# An antibody Fv against a nematode glutaredoxin domain

The target is a glutaredoxin domain-containing protein from Strongyloidea, or possibly one domain of it: MVISKETPRNEINARIISDIHTHKVVMYSKTYCPYSKKLKKILALYSIKDLKIVELDKEKEMETMQTVLKSITGRSTVPQLFIAGVFVGGHDETRAIEDRGDLRKLLKKAQAL

The starting design is an antibody Fv: VH: QVQLVQSGAEVKKPGSSVKVSCKASGGSIFLSRISWVRQAPGQGLEWMGWIEPFLGRTNYAQKFQGRVIITADESSNTAYMELNSLKSEDTAVYYCAKPGMTIKNGRVSIDLLGFGIWGQGTMVTVSS VL: DIVLTQTPLSLPVSLGDQASISCRSSQSLDPDIANLFLHWYLQKPGQSPKLLIYKASNRASGVPDRFSGSGSGTDFTLKISRVEAEDLGVYFCSQLQGYLRTTFGAGTKLELK

Here is the predicted structure of the unmutated complex.
């Protein structure tokens, strides 16, 4: 049986999982992506505690990180937002939550406000 | 180490409803996706839907849309599945299930997409 | 929705035999991630299903190394190198579609001749 090399992917998987579960809000982004920029504007409506934004286009292992994210969320695109370890979605899902008036409640439940 | 314990067996008449509970211990369900899967006698596994309690977000299999309601209560650490307008073909064992987490060499190893933790099952019998 | 076709539906064996069970998906997911959504379960009589193999090829905790999984794209295989009495039961594959919906195969009953 051929076993793939797991070491770099396992380390990247561990980093992503650790970030998602240790920070109250984590966003995966690309600096040039219009929807990433729009999501940042939504988040900027709040004084969020412990927000980590990871700019994938500045990461040496960008493609591997996107593959790991796809194994976690089913998506390789950006942005991807996590609150309290839970995948919220990208821009469209977050905007829908904000438009309903629910984003403040979620951030409070995550102790991110 | 998370365990899921379900409510006891139920006998129901056609046209009635059942609400099965799934209580977690050893960890919170609030940040987990909780799924419900049923199995009719002698048959395979049938996915019914899930809830993400933190977001209050649900997704139901088309077959059950309009009849199933999946809820969760953070304070009791319990998820619920309610199935309405019961028919004899709803006779089945109903399972709750969630992804598992493992710690390997001080690192979290997560199977976020598989069902690593299952409740013991709840037999629901629908008969006149 | 994706349909998972398991073959065979019944697999009579003698103890010590090799066993091979197939799971075929009606649609290929993204080849980079297809195997990450494919899982195998064993259900013994009177018990809840138990996760056996996750992400096509990774053994769950406590699963003996006589079990192996492989495959990609649409074709996945579970192998047992030497069947033991405790391995008897029904094997199910599952696949998560779009991170949202789970599909199960119909099951393969591993039973004594």

Numbering is sequential along each chain. Antibody residues carry the prefix VH or VL, and unprefixed residues belong to the target. All structures here are computed, and every change in binding is a prediction rather than a measurement.

The site includes a hydrophobic patch formed by strand residues I83, V86 and V88, loop residue A84 and helical L106, with K109 alongside. It extends over two further helical stretches, E11 to T22 and K70 to T73. Initially, VH L31, VH F54 and VH L55 cover the patch, VH F30 rests on K109, and VH R57 hydrogen-bonds to the backbone of F87 and V88. Elsewhere, VH I110 meets H21, VL I33 meets K70, and VL Y99 lies against I72 and T73.

## 1. VH L55W/VL F37M

This pair of replacements is predicted to diminish binding greatly, so the starting design is retained. VH L55, in CDR-H2, nestles against V86, V88 and L106, while VL F37, in CDR-L1, only grazes K70 and S71. The variant cannot be placed reliably on the target. Tryptophan may be too bulky for the leucine's space, although the two effects cannot be separated.

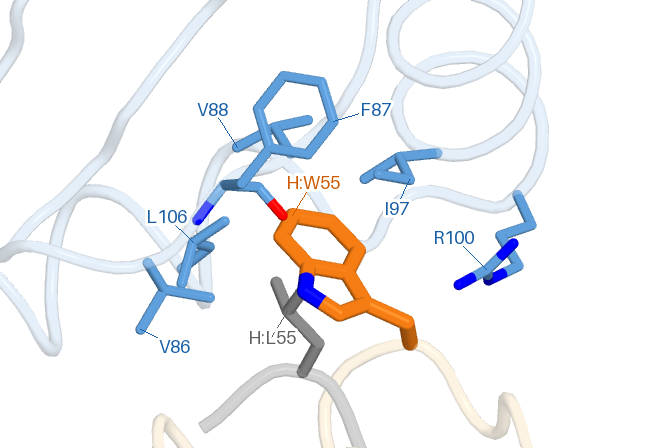
VH L55W is shown near V86, V88 and L106, with the old side chain gray, the new one orange and target residues blue. Only one of the repeated predictions is pictured each time, with dashes for its possible hydrogen bonds; some don't hold up in repeat predictions, and the text doesn't count them.

## 2. VH F54D/R57Y

With VH F54D/R57Y, predicted affinity decreases sharply, and neither CDR-H2 replacement is kept. The phenylalanine covers I83, V86 and L106, and the arginine bonds to the strand backbone. No dependable arrangement emerges for the variant. Burying a carboxylate among hydrocarbons is costly, and tyrosine cannot reproduce arginine's array of hydrogen-bond donors, so either change could be responsible.

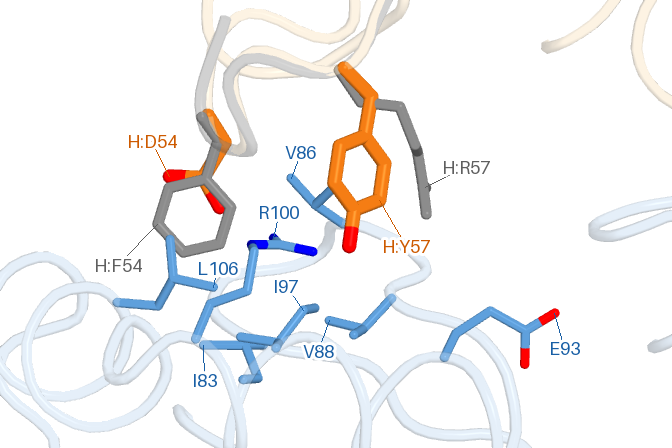
VH F54D/R57Y is laid onto the earlier pose, near I83, V86, V88 and L106.

## 3. VH L31F/L113F

VH L31F/L113F is superior by the score and becomes the best design so far. In CDR-H1, VH F31 keeps the leucine's contacts with A84 and V86, perhaps covering them more fully with its broad ring. In CDR-H3, VH F113 brushes I72, where leucine has no lasting contact. VH L112 also gains I17, while VH R57 loses its bond to V88. This variant alone cannot apportion the credit.

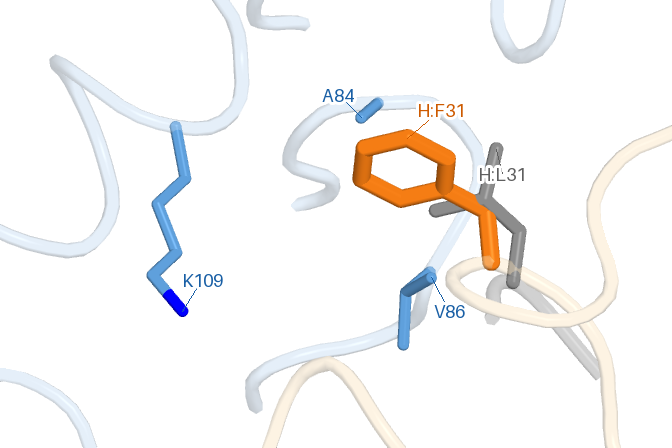
VH L31F is shown beside A84, V86 and K109.

## 4. VH L55N

On its own, VH L55N is predicted to diminish binding severely and is discarded. Leucine lies against V86 and V88, but with asparagine the model finds no convincing way to seat the antibody. The two side chains are similar in size, which points to polarity: valine side chains offer an amide nothing to replace its hydrogen bonds with water.

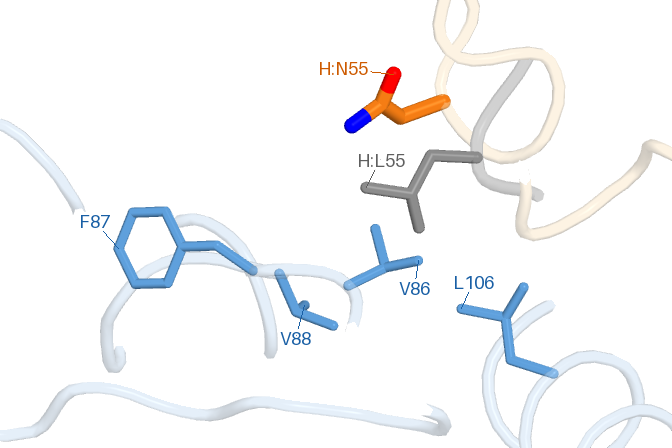
VH L55N appears with V86, F87, V88 and L106.

## 5. VH F30I

Predicted affinity increases with VH F30I, which is carried forward. At this CDR-H1 position, both residues lean on K109, whose long aliphatic stem can serve as a hydrophobic surface. The smaller, branched isoleucine may fit it more comfortably, but the unchanged contact does not explain the gain.

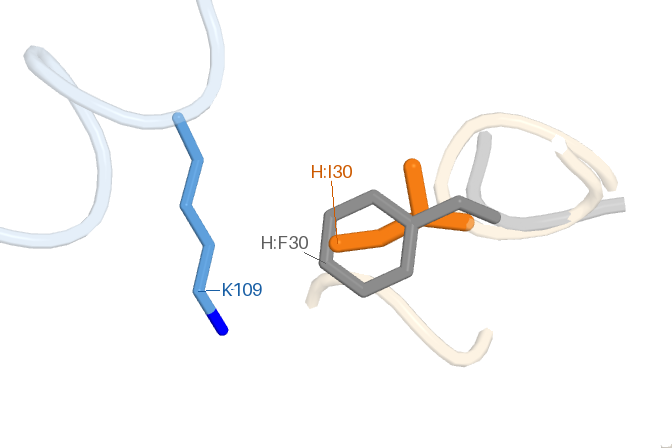
VH F30I is shown next to K109.

## 6. VL Y99L

VL Y99L is inferior by the score, so tyrosine stays. From CDR-L3, the tyrosine spans I72, T73 and G74, whereas leucine retains T73 and G74 but loses I72. The aromatic ring probably provides reach across this helix end that the shorter side chain lacks.

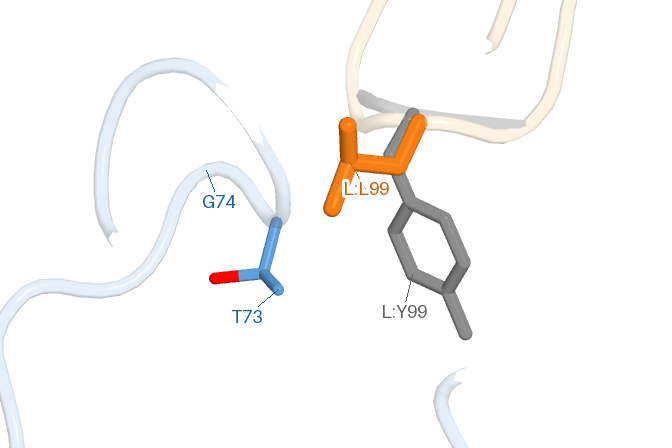
VL Y99L is shown at T73 and G74, with the old binder laid onto the new pose.

## 7. VH I30F/I110L

Together, VH I30F/I110L are predicted to diminish binding, and both are dropped. VH F30 still meets K109, and VH L110, in CDR-H3, touches I17 and H21 just as isoleucine does, so the contacts reveal little. Undoing the favorable VH F30I replacement plausibly accounts for some or all of the loss, leaving the leucine's effect uncertain.

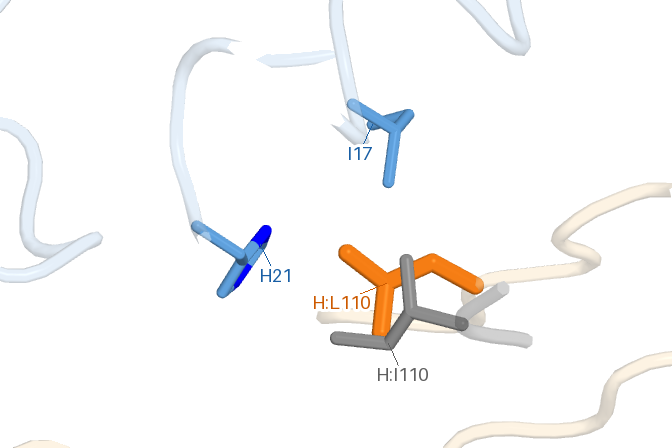
VH I110L is drawn against I17 and H21.

## 8. VH V108P

VH V108P leaves predicted affinity essentially unchanged, and the best design so far keeps its valine. That CDR-H3 residue rests on T22, while proline only skims I17 and S18. VH I30 also loses its contact with K109. The position seems tolerant, even of proline's constraint on the backbone.

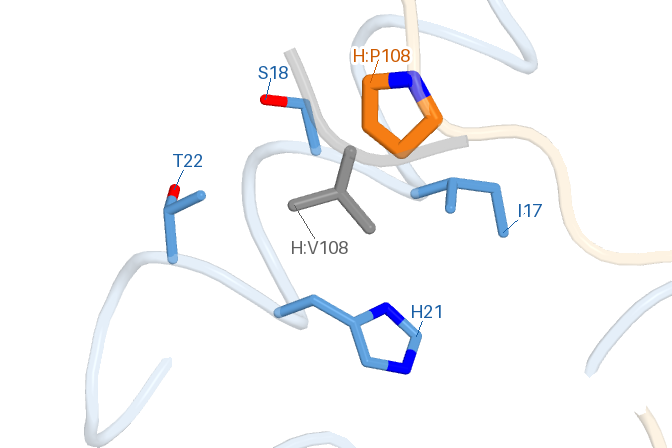
VH V108P appears alongside I17, S18, H21 and T22.

## 9. VH L55N/G106S/I110V/F113Y

This fourfold variant is far inferior by the score and is set aside. VH N55 trades leucine's packing against V86 and V88 for a hydrogen bond to the F87 backbone. In CDR-H3, VH V110 lets go of I17 and H21, VH Y113 loses the light touch on I72, and VH S106 newly grazes T22.

The antibody also shifts. VH F31 gains K109, VH F54 gains V88 and VH L112 gains H21, but VH R57 loses its bond to F87 and VL F37 leaves S71. Given variant 4, the asparagine is a likely contributor, and the new contacts apparently fail to repay those lost.

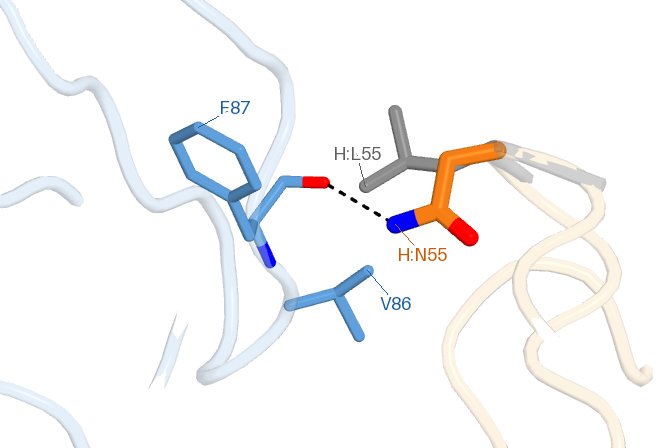
VH L55N is shown by V86 and F87, with the old binder superimposed on the new pose.

## 10. VH F54M/VL D30T

Predicted affinity decreases with VH F54M/VL D30T, and neither is adopted. Methionine keeps the phenylalanine's contacts with I83 and V86 but misses L106, and VH F31 slips off V86. In CDR-L1, VL T30 settles on S71, whereas the aspartate has no steady partner in this design. A flexible chain may fill the patch less well than a rigid ring, though removing the VL charge could also matter.

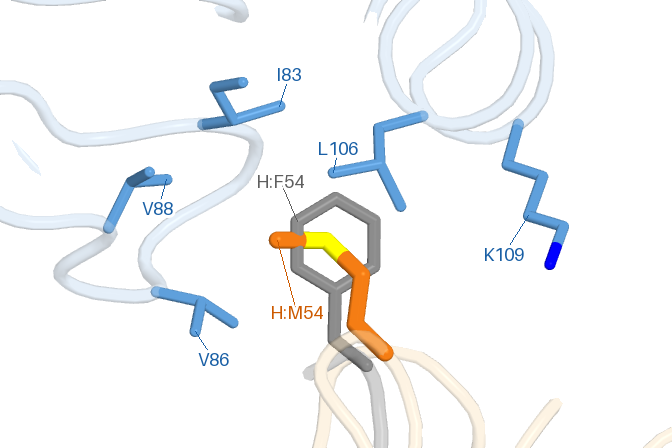
VH F54M is shown among I83, V86, V88, L106 and K109.

## 11. VH K104E/V108I with VL I33V/L100K

These four replacements are predicted to boost binding, and all enter the best design so far. VH I108 lightly touches I17, S18 and T22 in place of valine's firmer contact with T22. VL V33, in CDR-L1, stays on S71, like the isoleucine before it. Neither VH position 104 (CDR-H3) nor VL position 100 (CDR-L3) engages the target steadily, before or after. Elsewhere, VH F54 gains K109. Subtle repositioning or longer-range electrostatics may help, but the contacts single out no replacement.

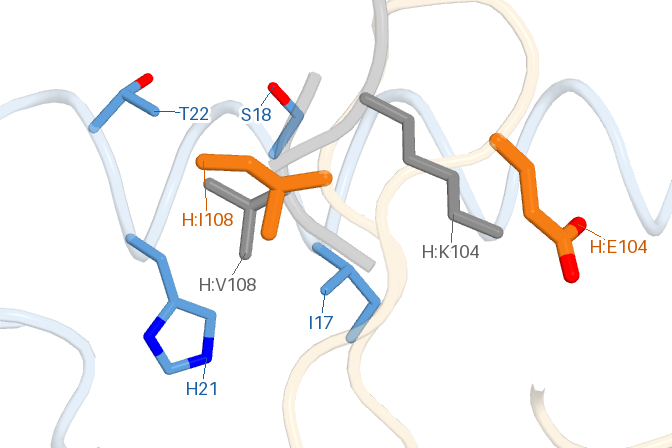
VH K104E/V108I is drawn with I17, S18, H21 and T22.

## 12. VH F31D/R57L with VL D30L/G98R

Predicted affinity decreases steeply for this combination, which is rejected. In the best design so far, VH F31 covers A84, V86 and A110, VH R57 bonds to the F87 backbone, and VL D30 now forms a salt bridge with K70. VL G98, in CDR-L3, makes no stable contact. The variant has no trustworthy bound model. A charge facing the hydrophobic patch, the removal of polar partners and a bulky arginine in place of glycine are all possible causes.

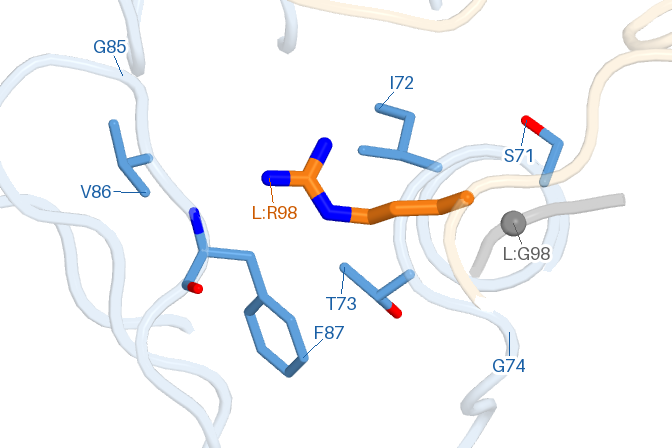
VL G98R is laid onto the earlier pose, near S71 to G74 and G85 to F87.

## 13. VH F31L

The reversion VH F31L is predicted to diminish binding greatly, so phenylalanine remains. Leucine holds A84 but gives up V86 and A110, and neighboring VH I30 parts from K109. This single replacement isolates the ring's value in the present design. Hydrophobicity alone appears insufficient, and the side chain probably needs enough breadth to bridge strand and helix.

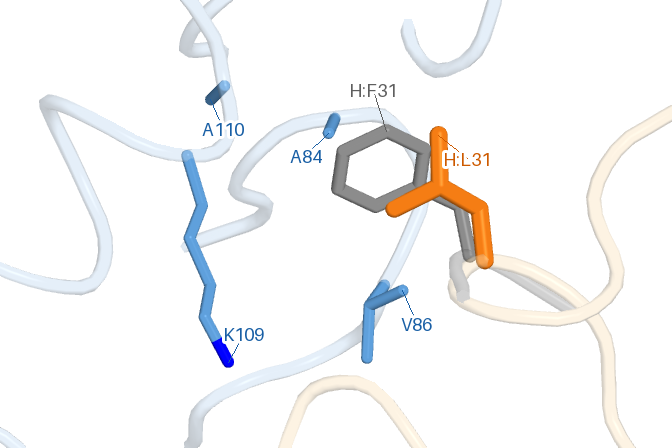
VH F31L is shown with A84, V86, K109 and A110.

## 14. VH R107Y/L112Q

By the score, VH R107Y/L112Q is inferior, and these CDR-H3 replacements are not kept. The arginine's salt bridge with E11 gives way to a glancing tyrosine contact with A14. The leucine sits against H21 and I72, whereas glutamine merely brushes those residues and I17. Both lost charge pairing and looser hydrophobic packing could contribute.

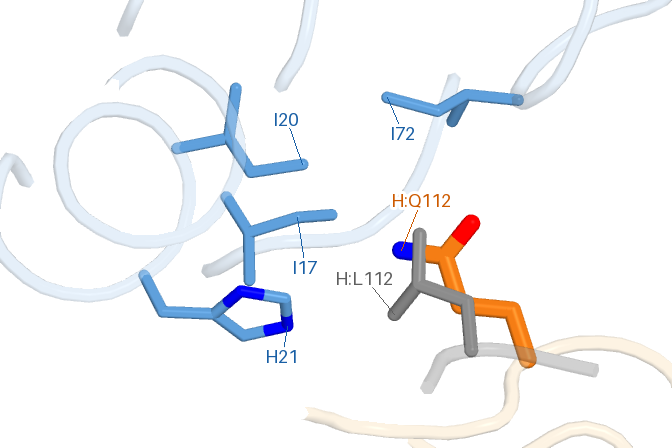
VH L112Q appears near I17, I20, H21 and I72.

## What the target wants from a binder

The best design overall is variant 11, which is far superior to the start by the score and has a confidently modelled interface. It carries VH F30I/L31F/K104E/V108I/L113F and VL I33V/L100K.

Its sequence is: VH: QVQLVQSGAEVKKPGSSVKVSCKASGGSIIFSRISWVRQAPGQGLEWMGWIEPFLGRTNYAQKFQGRVIITADESSNTAYMELNSLKSEDTAVYYCAKPGMTIENGRISIDLFGFGIWGQGTMVTVSS VL: DIVLTQTPLSLPVSLGDQASISCRSSQSLDPDVANLFLHWYLQKPGQSPKLLIYKASNRASGVPDRFSGSGSGTDFTLKISRVEAEDLGVYFCSQLQGYKRTTFGAGTKLELK

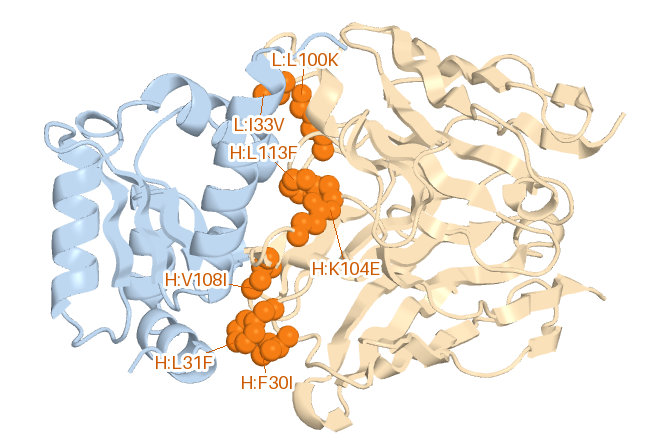
The final complex is shown with the target pale blue, the binder pale orange and side chains that differ from the start as orange spheres.

Above all, the predictions favor well-fitted hydrophobic cover for the patch around V86. The clearest evidence, from single replacements, supports phenylalanine over leucine at VH 31, leucine over asparagine at VH 55, and isoleucine over phenylalanine at VH 30, beside K109. Near T73, tyrosine is likewise preferred to leucine at VL 99.

Combined replacements suggest, less firmly, keeping an aromatic ring at VH 54 against I83, V86 and L106, with aliphatic VH I110 and VH L112 around H21. They also favor retaining the polar links from VH R57 to the F87 backbone, VH R107 to E11 and VL D30 to K70. Framework residue VH E74 pairs with K109 in the final model, but its contribution is untested.

VH 108 appears to leave room for variation. The predictions disfavor polar or charged side chains facing the hydrophobic patch, smaller substitutes for the rings at VH 31, VH 54 and VL 99, and possibly excess bulk at VH 55.